# Shaping a nanobody against a DUF3783 protein

The target was a DUF3783 domain-containing protein from Eubacteriales bacteria, possibly a single domain of it. Its binding site combined helices, beta strands and a loop near the C-terminus, with charged side chains scattered among hydrophobic ones.

Target sequence: MGMLLAYELEKGTERELKDLAAALGHQVKIVGSSNYGDPLGYVAGIAGFKKSGIRDTEGKLGSEMLVFCGLDREAMDLLLAGLRERKLQIPLKAVITPHNIQWTSRMLYQELKKEHETMTAMKKSPL

Starting nanobody: QVQLQESGGGLVQPGGSLRLSCAASGTDIIDSALGWYRQAPGKERELVASIWDDDDQNYAESVEGRFTISRDNVKNTLYLQMNSLKPEDTAMYYCRDFLFQSWGQGTQVTVSS

Here is the predicted structure of the unmutated complex.
């Protein structure tokens, strides 16, 4: 059983994601802005992580984000295939790793957004 | 846990070619956006080529027309073909999986006469 952290999804996308996750045996947590300053491990409910005590004051992230926690290889493959089949396009996606588990949602979002903007600003190959 | 291992770097003369490989393990790369970054001494790490999960490819202006990014989903490997190499291309090259948030350890490319 894995956990999906959903950030600022459009309502139709959120509904489709919840249906897919339920079909595959995973939980979806809708993360509100009051928790954007907490460690990802805490937001995902992993033992040993605590609420930060630091309030995030920057408001909404501004884009959809989806974060995956606790899925093994086979579960991840099935989930990603389900997203493709349902055409659920959420450009900012990442797994929780030992490296980023202590980051806040805001920090992860800023990193993913910067990477995405860099990729989209690059020129496509003419060939 | 995803692991990325780069290979194929080395010393090459200006105008030469190298092909970098990035072997992935611990998951399939088919659904990942992937990229090659480089970092020259004294400079920030920069994205030079990227490939989306639908195989859409993008390049930094400094390498466009000389570098080609590709992937083999069966071999679970990302590639960077580097042609017409210039001294300015000298850097440590890193493979990046944006979905799994993974970096390789890097492979050195040195272009010198």
């Amino acid at each position: 059983m894995g956990m999906l952290l959903a950030y600022e999804l459009e309502k139709g996308t959120e509904r489709e994601l919840k249906d897919l996750a339920a079909a595959l045996g995973h939980q979806v947590k809708i993360v509100g802005s009051s928790n954007y300053g907490d460690p990802l491990g805490y937001v995902a409910g992993i033992a040993g992580f605590k609420k930060s005590g630091i309030r995030d004051t920057e408001g909404k992230l501004g884009s959809e984000m989806l974060v995956f926690c606790g899925l093994d290889r086979e579960a991840m493959d099935l989930l990603l295939a389900g997203l493709r089949e349902r055409k659920l396009q959420i450009p900012l996606k990442a797994v929780i790793t030992p490296h980023n588990i202590q980051w806040t949602s805001r920090m992860l979002y800023q990193e993913l957004k910067k990477e995405h903007e860099t990729m989209t600003a690059m020129k496509k190959s003419p060939l | 846990q995803v692991q990325l291992q780069e290979s194929g770097g080395g010393l090459v003369q200006p105008g030469g070619s190298l092909r970098l490989s990035c072997a992935a393990s611990g998951t399939d790369i088919i659904d990942s956006a992937l990229g090659w970054y480089r970092q020259a001494p004294g400079k920030e790490r920069e994205l030079v080529a990227s490939i989306w999960d639908d195989d859409d490819q993008n390049y930094a202006e400094s390498v466009e027309g000389r570098f080609t990014i590709s992937r083999d989903n069966v071999k679970n490997t990302l590639y960077l073909q580097m042609n017409s190499l210039k001294p300015e291309d000298t850097a440590m090259y890193y493979c990046r999986d944006f979905l799994f948030q993974s970096w390789g350890q890097g492979t050195q490319v040195t272009v010198s006469s």

Residues are numbered sequentially along each chain, not by an antibody scheme. All structures and changes in binding described here came from computation, not measurement. A script chose the mutations and applied them to the current lead, the best design up to that point.

## CDR2, CDR3 and the middle of the site

The first variant combined W52G and F98Y. The binder's Trp52 had rested against target His116, Met119 and Thr120, and its Phe98 against target Glu115 and Met119. Adding the pair was predicted to make binding much tighter, and this became the current lead. Gly52 made no lasting contact, Tyr98 kept the old ring's partners, and binder Asp53 gained a salt bridge to target Lys93. Removing the bulky tryptophan may have let CDR2 settle, though neither mutation was tested alone.

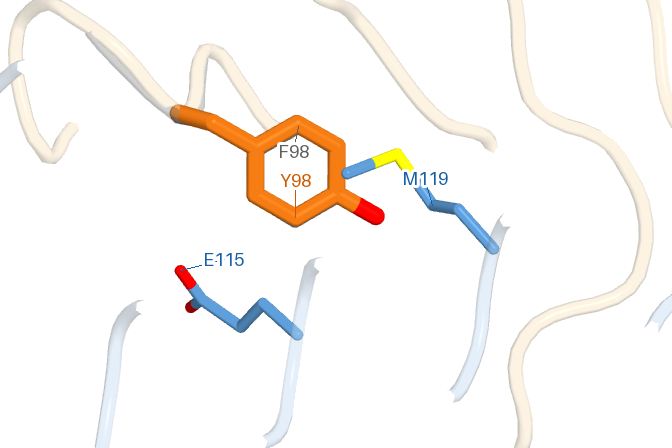
F98Y beside target Glu115 and Met119, with the old side chain in gray, the new one in orange and target residues in blue. These views use one predicted model apiece and draw its polar contacts as dashes; only those that persist from model to model count as bonds in the text.

L99Y changed a leucine that nestled among target Phe68, Met76, Leu80, Lys93 and Ala94, with a backbone hydrogen bond to Val95. In the model, this form gripped the target far less tightly. Tyrosine kept the backbone bond but lost Phe68, Met76 and Leu80, suggesting that its larger, polar-tipped ring did not fit this hydrophobic hollow.

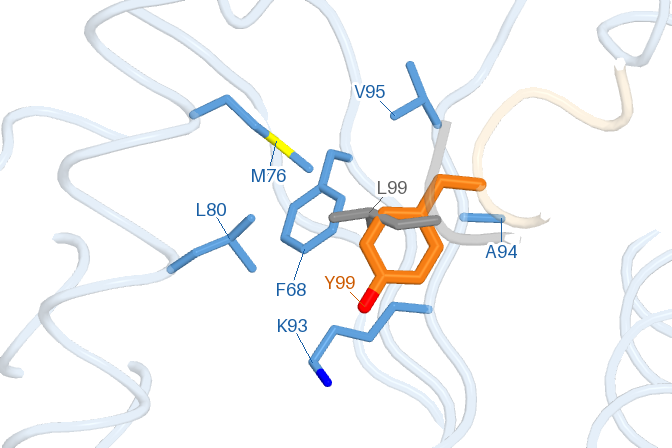
L99Y with target Phe68, Met76, Leu80, Lys93, Ala94 and Val95.

S50Q lengthened a serine that touched target Met119. For predicted binding, it was a step backward from the current lead. The glutamine met target Lys114 instead, the nanobody shifted, and binder Gln57 lost its backbone bond to target Ser125. There was probably little room for a longer side chain.

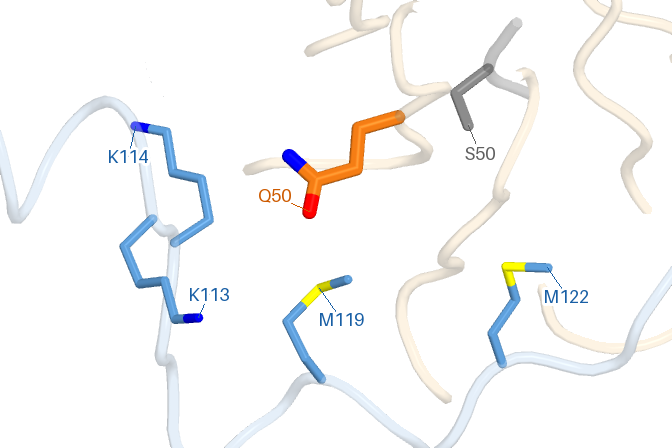
S50Q with target Lys113, Lys114, Met119 and Met122.

## CDR1 and the flanks of CDR3

D31L replaced an aspartate that lay against target Leu80 and formed a salt bridge with Arg84. Carrying it, the binder was expected to attach less firmly. Leucine touched target Asp77 and Leu80 but could not pair with Arg84, and binder Leu99 slipped off target Met76 and Leu80. This partly charged helix seemed to prefer a polar partner.

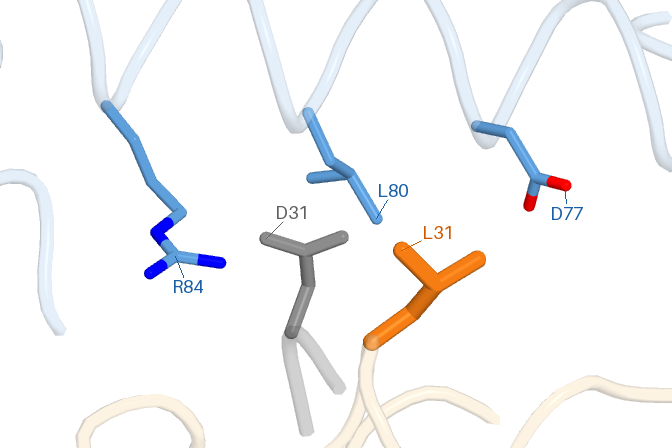
D31L with target Asp77, Leu80 and Arg84.

D31I and Y98K altered that same aspartate along with the tyrosine lying on target Glu115 and Met119. The combination was computed to be strongly detrimental to binding. Ile31 found no stable partner, while Lys98 stayed beside both target residues without a salt bridge to Glu115. Losing the Arg84 pairing and losing the aromatic ring could each have contributed.

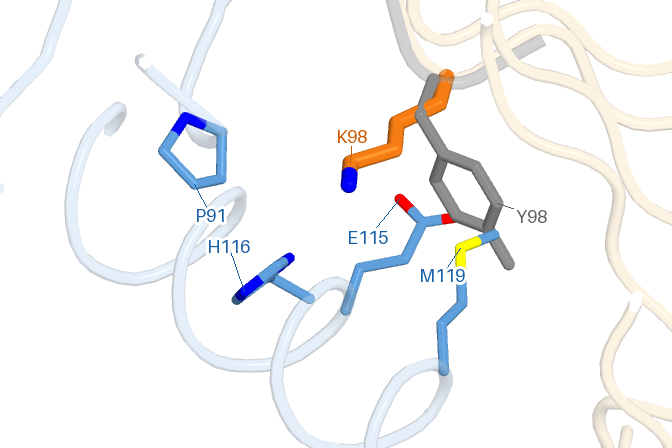
Y98K with target Pro91, Glu115, His116 and Met119.

Q101D swapped out a glutamine that contacted target Ala94 and Thr97. Adding it was predicted to weaken binding. The aspartate held no steady contact, probably because it was too short to reach, and its charge may also have been unwelcome near target Glu115.

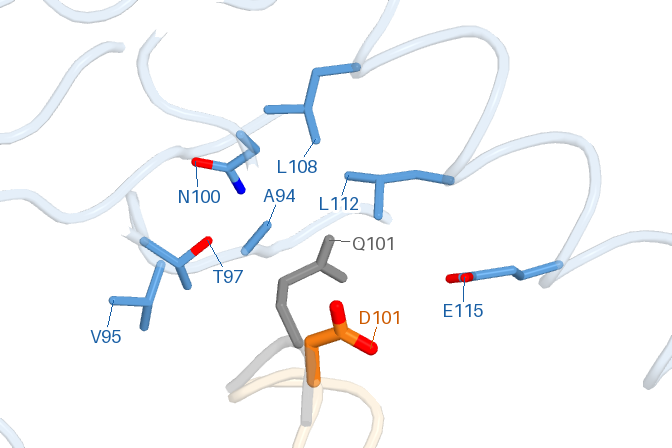
Q101D with target Ala94, Val95, Thr97, Asn100, Leu108, Leu112 and Glu115.

The next variant paired T27A with D31I. Binder Thr27 had only grazed target Arg73, while Asp31 engaged target Leu80 and Arg84. This form was modelled as holding the target less tightly. Neither new residue kept a contact, and binder Asp28 lost its salt bridge to target Arg73. CDR1 had apparently lost its polar hold on the helix.

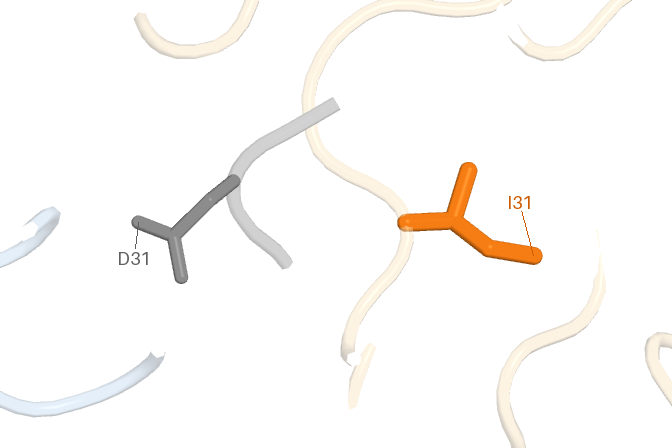
D31I, with the old binder laid onto the new pose and no target residue near enough to draw.

T27Y, L99V and Q101Y together changed the threonine near target Arg73, the leucine in the hydrophobic hollow and the glutamine on target Ala94 and Thr97. Predicted binding took a large step backward. The nanobody could not be placed reliably on the target, so contacts could not explain the result.

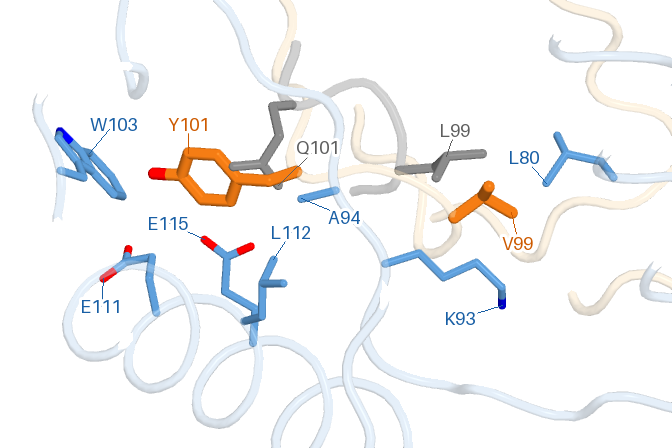
Q101Y and L99V with target Leu80, Lys93, Ala94, Trp103, Glu111, Leu112 and Glu115.

## CDR2 and the target's C-terminal loop

I30L came with Q57F. Binder Ile30 had brushed target Arg84, and Gln57 had shared a backbone hydrogen bond with target Ser125. With both mutations, the binder was expected to attach much less firmly. Leu30 only skimmed target Asp77, Phe57 hardly reached target Lys124, and the backbone bond was gone. Binder Tyr59 also lost touch with Ser125, so a disturbed pairing with the loop may have been part of the cost.

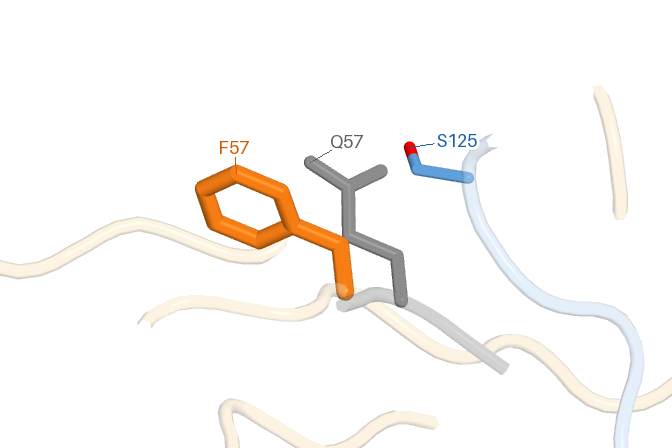
Q57F with target Ser125.

N58R replaced an asparagine that leaned on target Met122. It was predicted to benefit binding, and it joined W52G and F98Y in the current lead. The arginine hydrogen-bonded to the backbone of target Thr120 and Met122 and lay along Met122, Lys123 and Lys124. Its reach and hydrogen-bond donors likely suited the carbonyls exposed at the end of the helix, despite the nearby lysines.

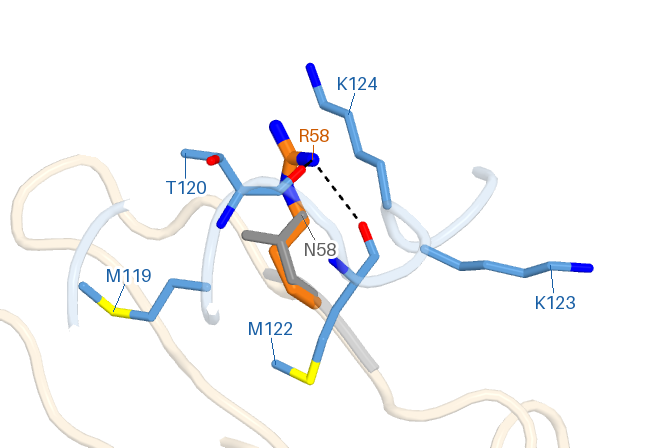
N58R with target Met119, Thr120, Met122, Lys123 and Lys124.

## Around the rim of the site

D31N, S32Y and Q57T arrived together. In the binder, Asp31 had engaged target Leu80 and Arg84, Ser32 had no regular partner, and Gln57 had bonded to target Ser125. Adding the three was predicted to make binding weaker. Thr57 preserved the backbone bond, Tyr32 stayed unengaged, and Asn31 kept only Leu80. The missing salt bridge may have mattered, as may binder Leu99 leaving target Met76 and Leu80.

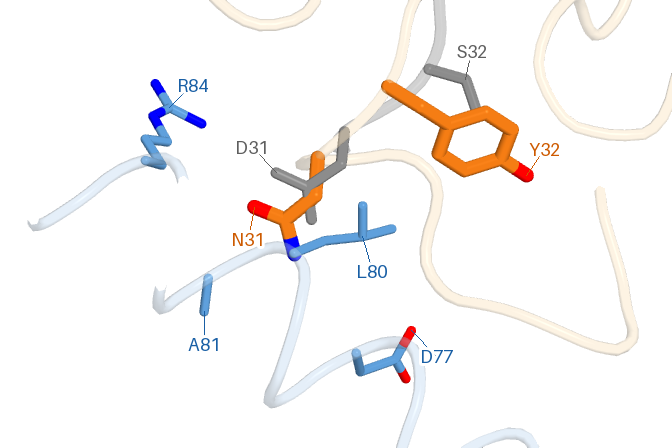
D31N and S32Y with target Asp77, Leu80, Ala81 and Arg84.

D53R and F100V changed an aspartate that by then only grazed target Lys93 and a phenylalanine resting on target Met76 and Val95. The computed grip of this form was far looser. Arg53 put a positive charge beside Lys93, and Val100 touched target Thr97 instead of the former partners. Repulsion was a plausible cause, but could not be separated from the altered packing.

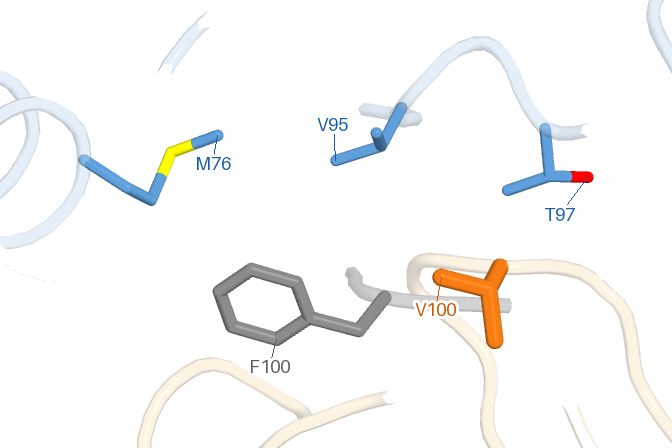
F100V with target Met76, Val95 and Thr97.

D31L returned alongside Y59W. Binder Asp31 had paired with target Arg84, while Tyr59 had bonded to the backbone of target Lys123 and touched Ser125. In predicted binding, the variant fell behind the current lead. Trp59 reproduced the tyrosine's contacts, and Leu31 met target Met76, Asp77 and Leu80 but not Arg84. Since D31L had also lost ground alone, it was the likelier cause.

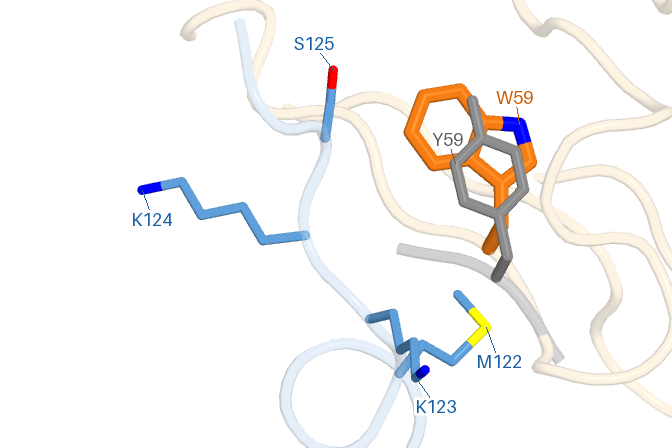
Y59W with target Met122, Lys123, Lys124 and Ser125.

Another variant combined D31N, D53E and F100N. The old residues had, respectively, engaged target Leu80 and Arg84, brushed Lys93, and rested on Met76 and Val95. The set was computed to be beneficial for binding, and all three entered the current lead. Binder Asn31 hydrogen-bonded to target Asp77 and Arg84 while keeping Leu80, and Glu53 formed a salt bridge with target Lys93. The binder's Asn100 made only glancing contact with target Val95 and Thr97.

Glutamate's extra length and asparagine's ability to both donate and accept hydrogen bonds may have outweighed the lost ring. D31N had not made those bonds in its earlier combination, however, so its value probably depended on its neighbours.

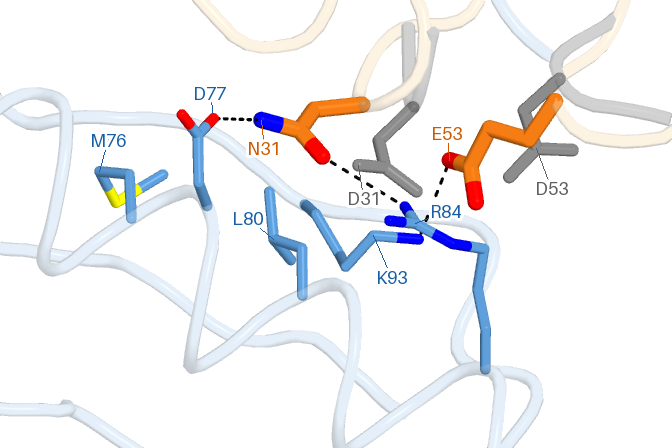
D31N and D53E with target Met76, Asp77, Leu80, Arg84 and Lys93.

N31R and Y98L then replaced the asparagine bridging target Asp77 and Arg84 and the tyrosine on target Glu115 and Met119. Carrying both, the binder was expected to attach far less firmly. Arg31 touched target Leu80 and Ala81 but sat close to the like charge of Arg84, while Leu98 traded target Met119 for Leu112. Repulsion, lost hydrogen bonds and the missing ring could all have played a part.

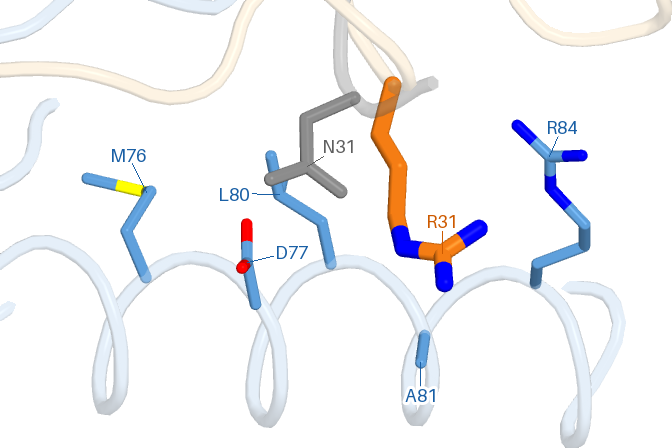
N31R with target Met76, Asp77, Leu80, Ala81 and Arg84.

R58L exchanged the arginine that ran along the target loop and bonded to the backbone of its Thr120 and Met122. Adding it was predicted to make binding much weaker. Leucine still touched target Met119, Met122 and Lys124, but its side chain offered no hydrogen bonds, suggesting that packing alone could not replace them.

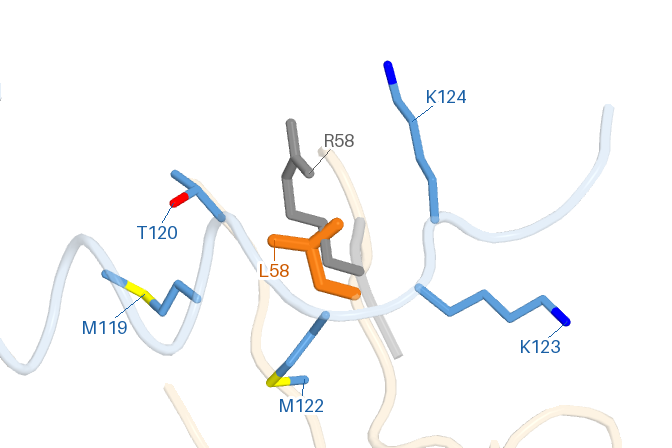
R58L with target Met119, Thr120, Met122, Lys123 and Lys124.

## The whole interface

The best design overall carried D31N, W52G, D53E, N58R, F98Y and F100N. Its interface was modelled with confidence, and its predicted binding was far better than that of the starting nanobody.

Final sequence: QVQLQESGGGLVQPGGSLRLSCAASGTDIINSALGWYRQAPGKERELVASIGEDDDQRYAESVEGRFTISRDNVKNTLYLQMNSLKPEDTAMYYCRDYLNQSWGQGTQVTVSS

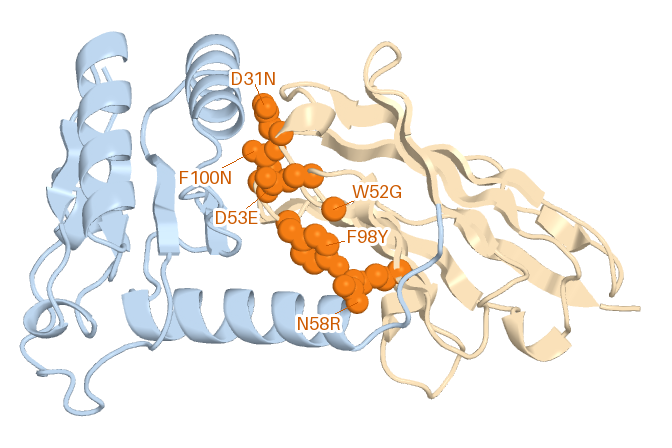
The final complex, with the target in pale blue, the binder in pale orange and the side chains that differ from the start as orange spheres.

At the centre, the predictions favored leucine at binder position 99, reaching toward target Phe68 and Met76 while its backbone paired with Val95. Its contact with Met76 disappeared in most of the variants that fell behind, even when the mutations lay elsewhere. Nearby, the favored binder kept an aromatic ring at 98 against target Met119, Arg96 paired with target Glu115, glutamine at 101 and a small serine at 50. Glycine at 52 was favored too, though only tested together with F98Y.

Around that centre, the predictions favored matched polar groups. Binder Arg58, bonding to the target backbone, had the clearest support, and it sat between backbone bonds from positions 57 and 59 to the target loop. Position 31 did best with aspartate or asparagine able to engage target Arg84, and position 53, on the evidence of combined mutations, with an acid facing target Lys93. The choices to avoid were tyrosine at 99, glutamine at 50, aspartate at 101, hydrophobic replacements at 31 or 58, and probably positive charges facing the target's Arg84 or Lys93.